Substitutions in a minibinder against a MerR family transcriptional regulator

Target, a transcriptional regulator of the MerR family: MQTLSIGELAERSGVASQAIRFYEKEKLMPPPRRTDANYRRYPLEAVDRLQFIVHAKQWGFTLQEIRELLMLQDANGDRAQAKRIAGEKLHKVREQIKHLTRIEAVLSKTLSECAGEGPMQEGCPIVEAIAEQTE

Starting minibinder: SVLNAMRAQFRQRIKENATSEGEEEEDEEAYQDFSDFLNKAEAGQIPAIKDPEGMTFEEMIEHFLDYLA

Predicted starting complex, target first:
């Protein structure tokens, strides 16, 4: 039966050993077995769990949301709760897309109107666009 | 200060979440890493953090994890 040290787990998952220990403290990782010398030993499946945590963070889930998803999976819980968590995240993502789309449009127009040379003079479109509250 | 309150919150969080005895040295290391991170944030050395005193503890923890990565 193959187990991993924290260093080997870090290498395979791409997660720093300090973060792995912190995820353990935050109950995102189950407590590992310990050797007689008190060294941590992780099952191979810990790699997949850490990769899930990393990917969920990249999607913008908070640690609390990730913890809830892992607890549901560990307890074979109700998928309706996982759907609720994802739905709330989807709503936030859609609002951010709208916001960034508005910023992209303003910047695109402002850059096309700016001469791009000379000292700051009255009527610089970039400065004026930033000062406006059009959101 | 808000950052000193965060240091105290972190130490309490580690204590409350202890999973086994004999972790005192690792816990102190984690605290020192977090305290050092807060020092850098206060000094303006963390680009993602513009106003550390305006952040919640949970928001700061998220940035700390990104810093560790």
């Amino acid at each position: 039966m193959q187990t991993l040290s924290i260093g080997e787990l870090a290498e395979r998952s791409g997660v720093a050993s300090q973060a792995i220990r912190f995820y353990e403290k935050e109950k995102l990782m189950p407590p590992p077995r310990r050797t007689d010398a008190n060294y941590r030993r992780y099952p191979l499946e810990a790699v997949d769990r850490l990769q899930f945590i990393v990917h969920a963070k990249q999607w913008g889930f908070t640690l609390q949301e990730i913890r809830e998803l892992l607890m549901l999976q560990d307890a074979n819980g109700d998928r309706a709760q996982a759907k609720r968590i994802a739905g709330e995240k989807l709503h936030k993502v859609r609002e951010q897309i709208k916001h960034l789309t508005r910023i992209e449009a303003v910047l695109s127009k402002t850059l096309s109107e700016c001469a791009g040379e000379g000292p700051m003079q009255e009527g610089c479109p970039i400065v004026e666009a930033i000062a406006e509250q059009t959101e | 200060s808000v950052l000193n309150a965060m240091r105290a919150q972190f130490r309490q969080r580690i204590k409350e979440n202890a999973t086994s005895e004999g972790e005192e040295e690792e816990d102190e290391e984690a605290y020192q890493d977090f305290s050092d991170f807060l020092n850098k944030a206060e000094a303006g050395q963390i680009p993602a953090i513009k106003d550390p005193e305006g952040m919640t503890f949970e928001e700061m923890i998220e940035h700390f994890l990104d810093y560790l990565a």

All structures and outcomes described here were computed rather than measured, and remain unverified predictions.

1. The binder bearing E62A and L68V was predicted to stick to the target less well than the starting design, the current lead. Both substitutions shortened side chains in helix 3, and the first also removed a negative charge. Neither design could be placed reliably on the target, so no contact explained the decline, and the pair was dropped.

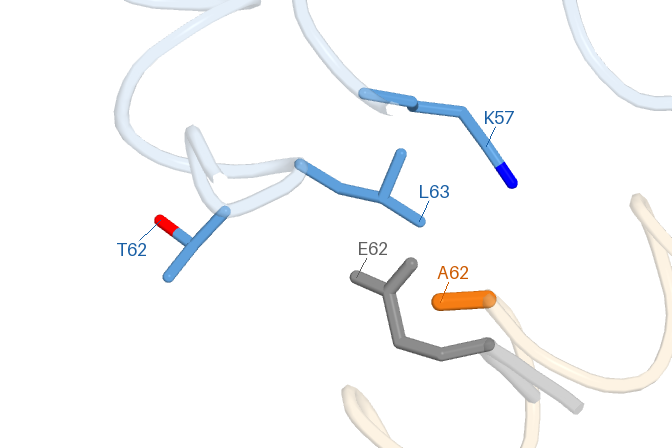
E62A is shown with target K57, T62 and L63, with the old side chain in gray, the new one in orange and the target's residues in blue. The close-ups each come from a single predicted structure, whose polar contacts are dashed; the discussion ignores those that don't recur across predictions.

2. When N17Q was assessed, the modelled binder underperformed the current lead. The substitution kept the amide of this helix 1 residue but set it one methylene farther from the backbone. The binding mode remained uncertain, leaving the cause unknown, and asparagine was retained.

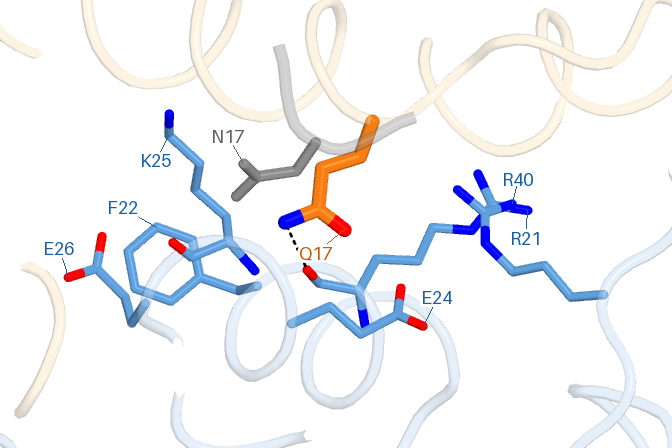
N17Q is shown with target R21, F22, E24, K25, E26 and R40, with the old binder laid onto the new pose.

3. T19K with E29Y was a probable impairment to predicted binding. The variant put a positive charge in the loop after helix 1 and exchanged an acid in helix 2 for an aromatic ring. It settled into no dependable orientation, and the two effects could not be separated. Neither substitution was kept.

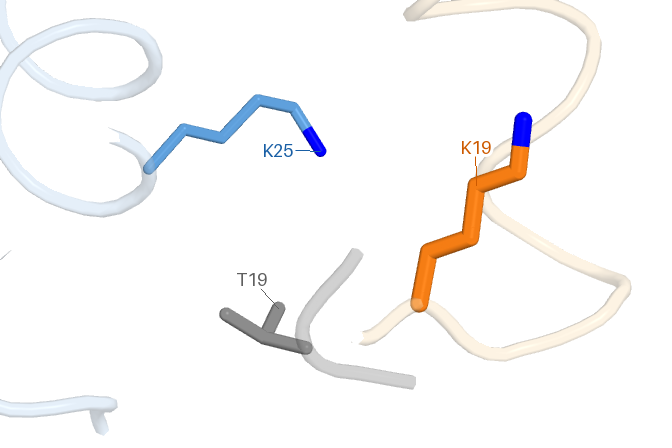
T19K is shown with target K25, with the old binder superimposed on the new pose.

4. Set against the current lead, D33A was computed to be about equivalent. The variant could be located on the target, where the new alanine in helix 2 only grazed target Q18. A methyl group at such a distance would be expected to contribute little, and the starting design remained the current lead.

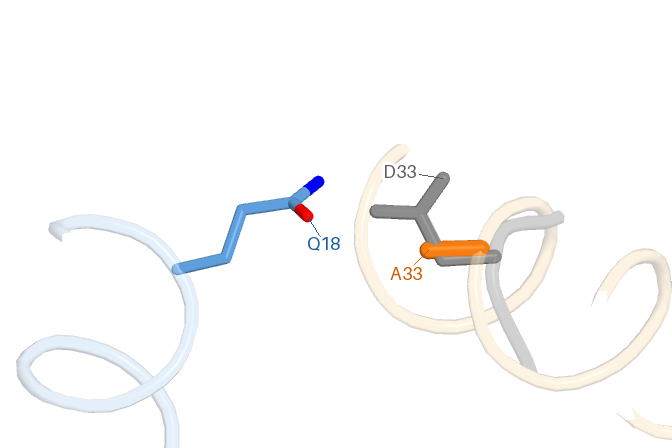
D33A is shown with target Q18.

5. With D27I and I61M in place, the target was predicted to be engaged less well than by the current lead. An acid in helix 2 became a branched hydrocarbon, and an isoleucine in helix 3 became the more flexible methionine. No trustworthy complex emerged to account for the result, and both were discarded.

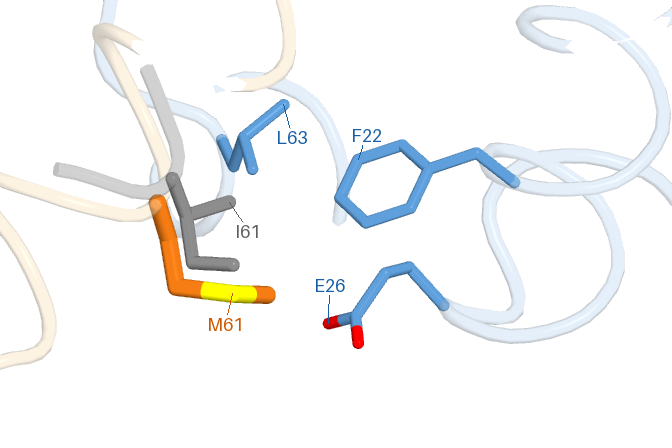
I61M is shown with target F22, E26 and L63.

6. The variant carrying A30L and E62D, modelled in complex with the target, was seemingly a far stronger binder than the current lead. An uncertain placement gave way to a defined interface. Binder L30 in helix 2 lay against target Q18 and F22, while binder D62 in helix 3 formed a hydrogen bond to the backbone of target L63. Leucine plausibly reached a nonpolar surface that alanine could not, and the shorter acid may have suited the distance to the backbone, although this comparison could not divide the credit. Both substitutions were carried forward.

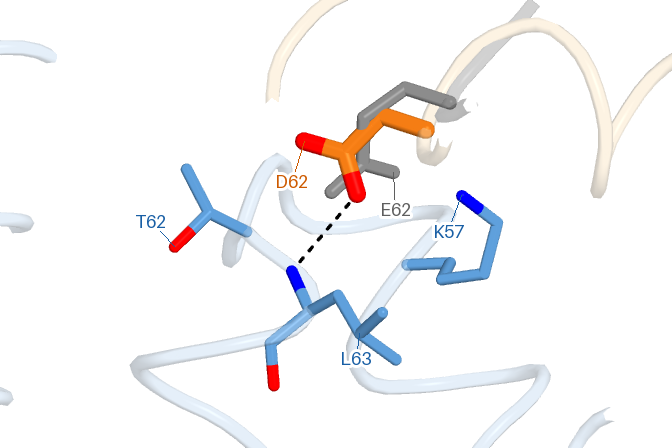
E62D is shown with target K57, T62 and L63.

7. The binder bearing L30S was expected to hold the target less well than the current lead. Leucine had rested on target Q18 and F22, whereas serine made no lasting contact. Among other shifts, binder I14 left target K25 and binder T19 left target P31, although binder D62 gained a backbone hydrogen bond to target K57. Because D62 was present in both designs, the loss suggested that a sizeable nonpolar side chain at position 30 mattered in its own right. Leucine stayed.

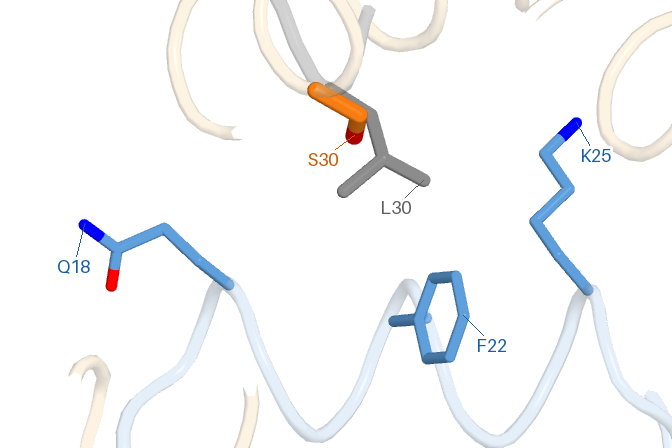
L30S is shown with target Q18, F22 and K25.

8. Assessed together, L30H and L68F gave a binder predicted to underperform the current lead by a wide margin. Binder L30 had covered target Q18 and F22, and binder L68, near the end of helix 3, had met target Q18 and A19. With both replaced, the binder no longer docked in a well-defined way. A polar imidazole and a bulky phenyl ring may have fitted poorly where leucines had converged on one target helix, but either could have been responsible. Both were rejected.

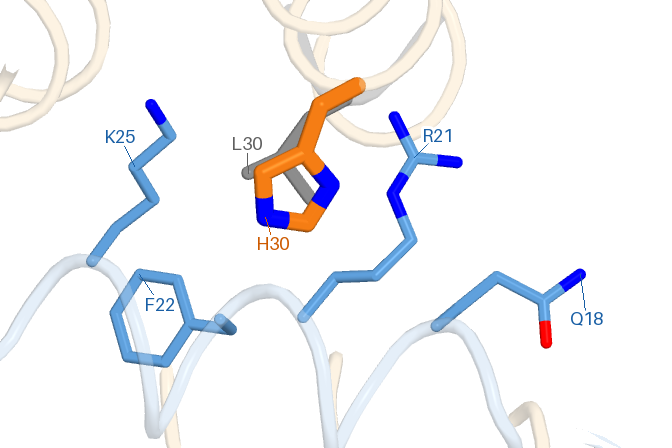
L30H is shown with target Q18, R21, F22 and K25.

9. I14V probably made no difference to predicted binding relative to the current lead. Both isoleucine and valine at this helix 1 position leaned on target K25, whose hydrocarbon stem offers a nonpolar surface beneath its charged tip. The extra carbon of isoleucine thus appeared dispensable, but valine brought no advantage and was not adopted.

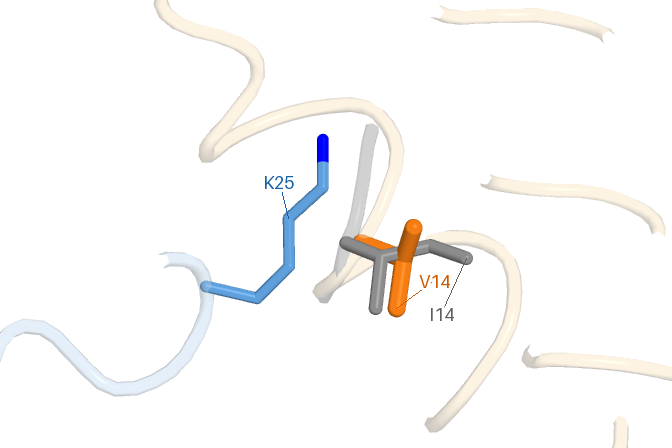
I14V is shown with target K25.

10. Compared with the current lead, E23P came out worse in the prediction. Binder E23, early in helix 2, had formed salt bridges with target K25 and R34, but proline merely brushed R34. Binder T19 also lost target P31, while binder I14 reached target F22. The missing charge pairing was the likeliest cause, perhaps compounded by the constraint proline places on the backbone. Glutamate was kept.

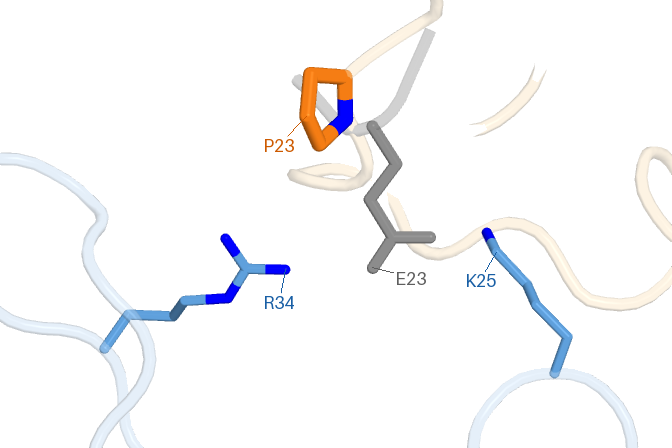
E23P is shown with target K25 and R34.

11. With R13E and N17E in helix 1, modelled engagement of the target was poorer than with the current lead. Binder R13 had formed a salt bridge with target E26, despite lying near the positive target R67, and the reversal left one acid facing another. Binder E17 gained a salt bridge with target K27 but lacked the hydrogen bond that asparagine had made to the backbone of target K25. Farther away, binder F64 lost contact with target F22. The new ion pair apparently did not repay these losses, though neither substitution could be blamed alone, and neither was retained.

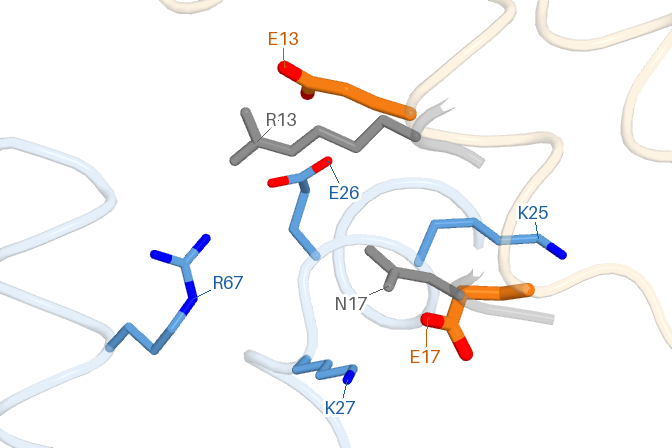
N17E and R13E are shown with target K25, E26, K27 and R67.

12. In the modelled complex, the I61L variant appeared to be a stronger binder than the current lead. This helix 3 residue sat against target F22 before and after, so its contacts alone did not explain the gain. Moving the branch one carbon away from the backbone may have improved the fit to the ring, and leucine also favors a helix more than isoleucine does. I61L joined A30L and E62D in the current lead.

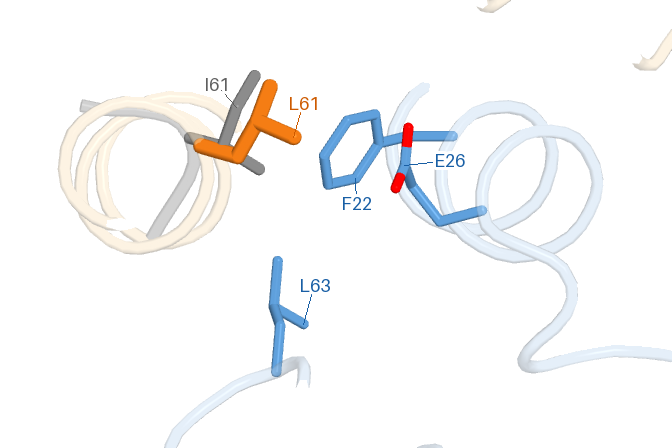
I61L is shown with target F22, E26 and L63.

13. The binder bearing D27S and F64L was predicted to stick far less well than the current lead. Binder D27 in helix 2 had formed a salt bridge with target K25, which serine scarcely reached. Leucine at position 64 still met target F22, but binder L61 lost that ring, and binder D62 lost its hydrogen bond to the backbone of target L63. New contacts, including a salt bridge from binder E26 to target R34, evidently did not compensate. The lost charge and a disturbed helix 3 may both have contributed, and the pair was set aside.

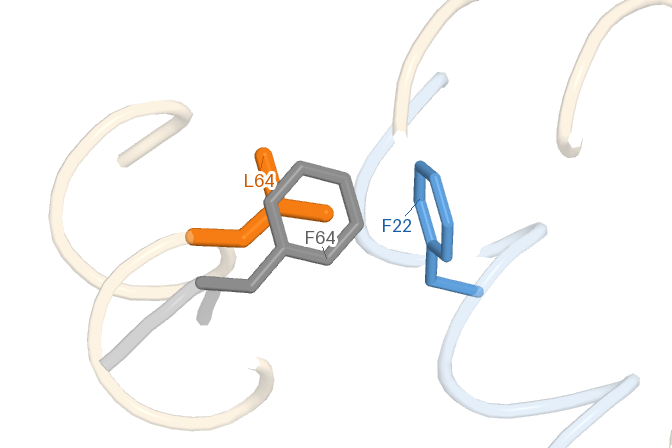
F64L is shown with target F22.

14. On assessment, I14F fell short of the current lead in computed binding. Phenylalanine kept the contact with target K25 and extended to target F22, but binder N17 no longer nestled against K25. Since valine had been tolerated, the position may have had little room for a ring, and reaching a further target residue brought no net benefit. Isoleucine remained.

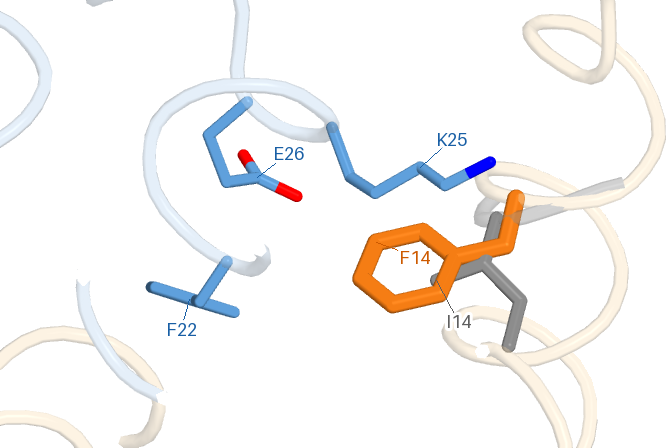
I14F is shown with target F22, K25 and E26.

15. E29R was a probable large impairment, with predicted binding far below that of the current lead. Binder E29 in helix 2 had formed a salt bridge with target R21, whereas arginine only skimmed target Q18. Binder I14 also parted from target K25, and binder L65 from target L63. As a lone substitution, this was good evidence that target R21 called for an acidic partner, and E29 was preserved.

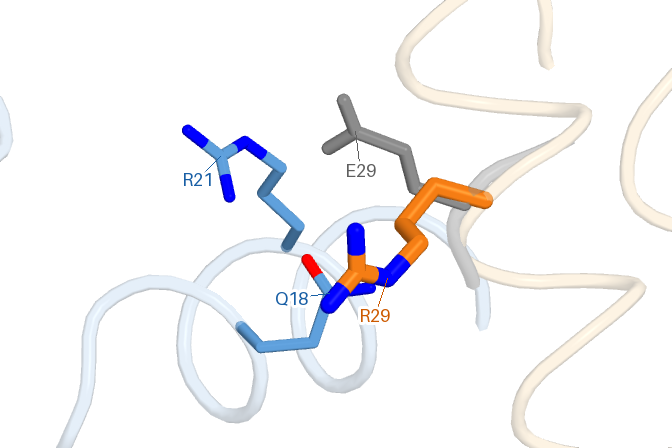
E29R is shown with target Q18 and R21.

16. Against the current lead, I14L with N17Q was computed to be worse. Leucine touched target K25 as isoleucine had. Glutamine lay along target K25 and K27 but did not reproduce the hydrogen bond from asparagine to the K25 backbone, and binder T19 and L65 lost target P31 and L63, respectively. N17Q alone had also been unfavorable in the starting design, which made the longer amide a reasonable suspect without clearing I14L. Neither was carried forward.

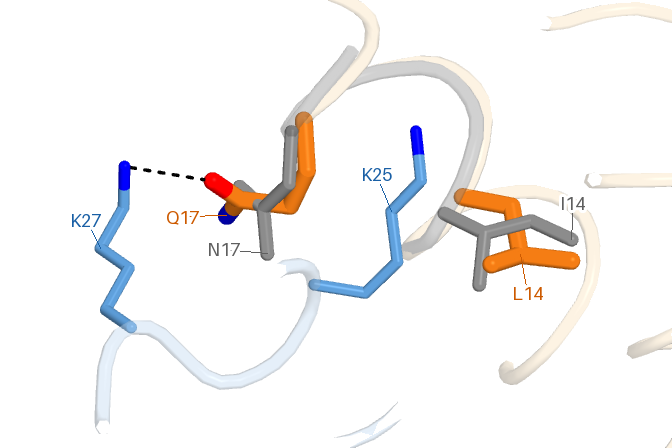
N17Q and I14L are shown with target K25 and K27.

17. With L65A in place, the target was predicted to be engaged better than by the current lead. Leucine in helix 3 had contacted target F22, Y23, K57 and L63, and alanine kept all but Y23. Binder R13 gained packing against target E26, while binder D62 gave up a salt bridge with target K57. These changes did not obviously amount to a gain, but the smaller side chain may have relieved crowding and let the helix seat more comfortably. L65A was added to the current lead.

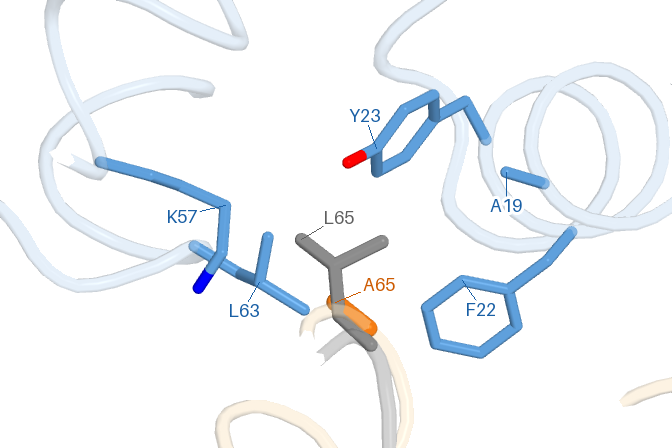
L65A is shown with target A19, F22, Y23, K57 and L63.

18. The F64G variant, modelled on the target, was seemingly a weaker binder than the current lead. Phenylalanine had pressed against target F22, and glycine offered no persistent contact in its place. Binder D33 also lost a hydrogen bond to target Q18, although binder D62 recovered its salt bridge with target K57. Removing the ring probably cost nonpolar burial, and glycine may have loosened helix 3. F64 was retained.

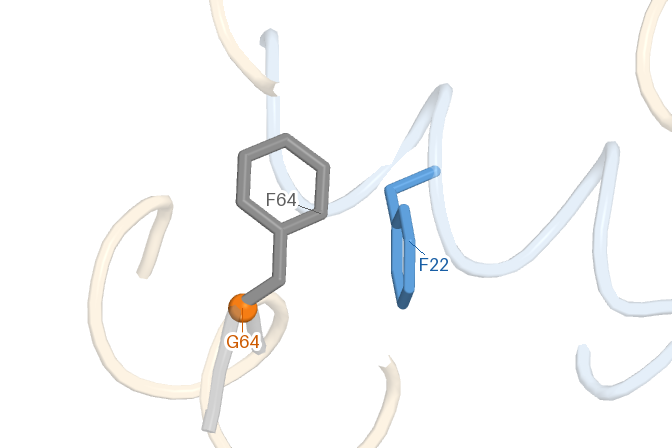
F64G is shown with target F22.

The best design of the series was variant 17, which carried A30L, I61L, E62D and L65A. It was predicted to bind far better than the starting design, through a confidently modelled interface.

Final sequence: SVLNAMRAQFRQRIKENATSEGEEEEDEELYQDFSDFLNKAEAGQIPAIKDPEGMTFEEMLDHFADYLA

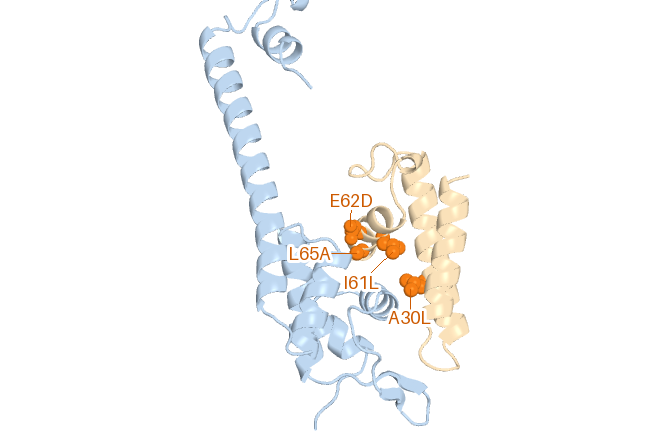
The whole final complex is shown with the target in pale blue, the binder in pale orange and the side chains that differ from the start as orange spheres.

The predictions favored a binder that surrounded target F22 with nonpolar side chains, supplied by binder F10, L30, L61, F64, A65 and L68. Shape appeared to matter as much as hydrophobicity. Leucine was preferred to serine at position 30 and to isoleucine at 61, phenylalanine to glycine at 64, and alanine to leucine at 65. Beside this patch, target K25 was suited by a modest branched residue, isoleucine or valine, at binder position 14.

Around that core, the predictions favored complementary charges and short polar side chains. Binder E29 paired with target R21, binder E23 with target K25 and R34, binder D27 with target K25, and binder R13 with target E26. Binder N17 and D62 formed hydrogen bonds to the target backbone at K25 and L63. Support was most direct for E29 and E23, since R13, D27 and position 62 were changed only alongside other residues. The changes to avoid, by these predictions, were removing or reversing the acids facing the target's basic residues, lengthening N17, placing a bulky ring at position 14, and stripping nonpolar cover from target F22.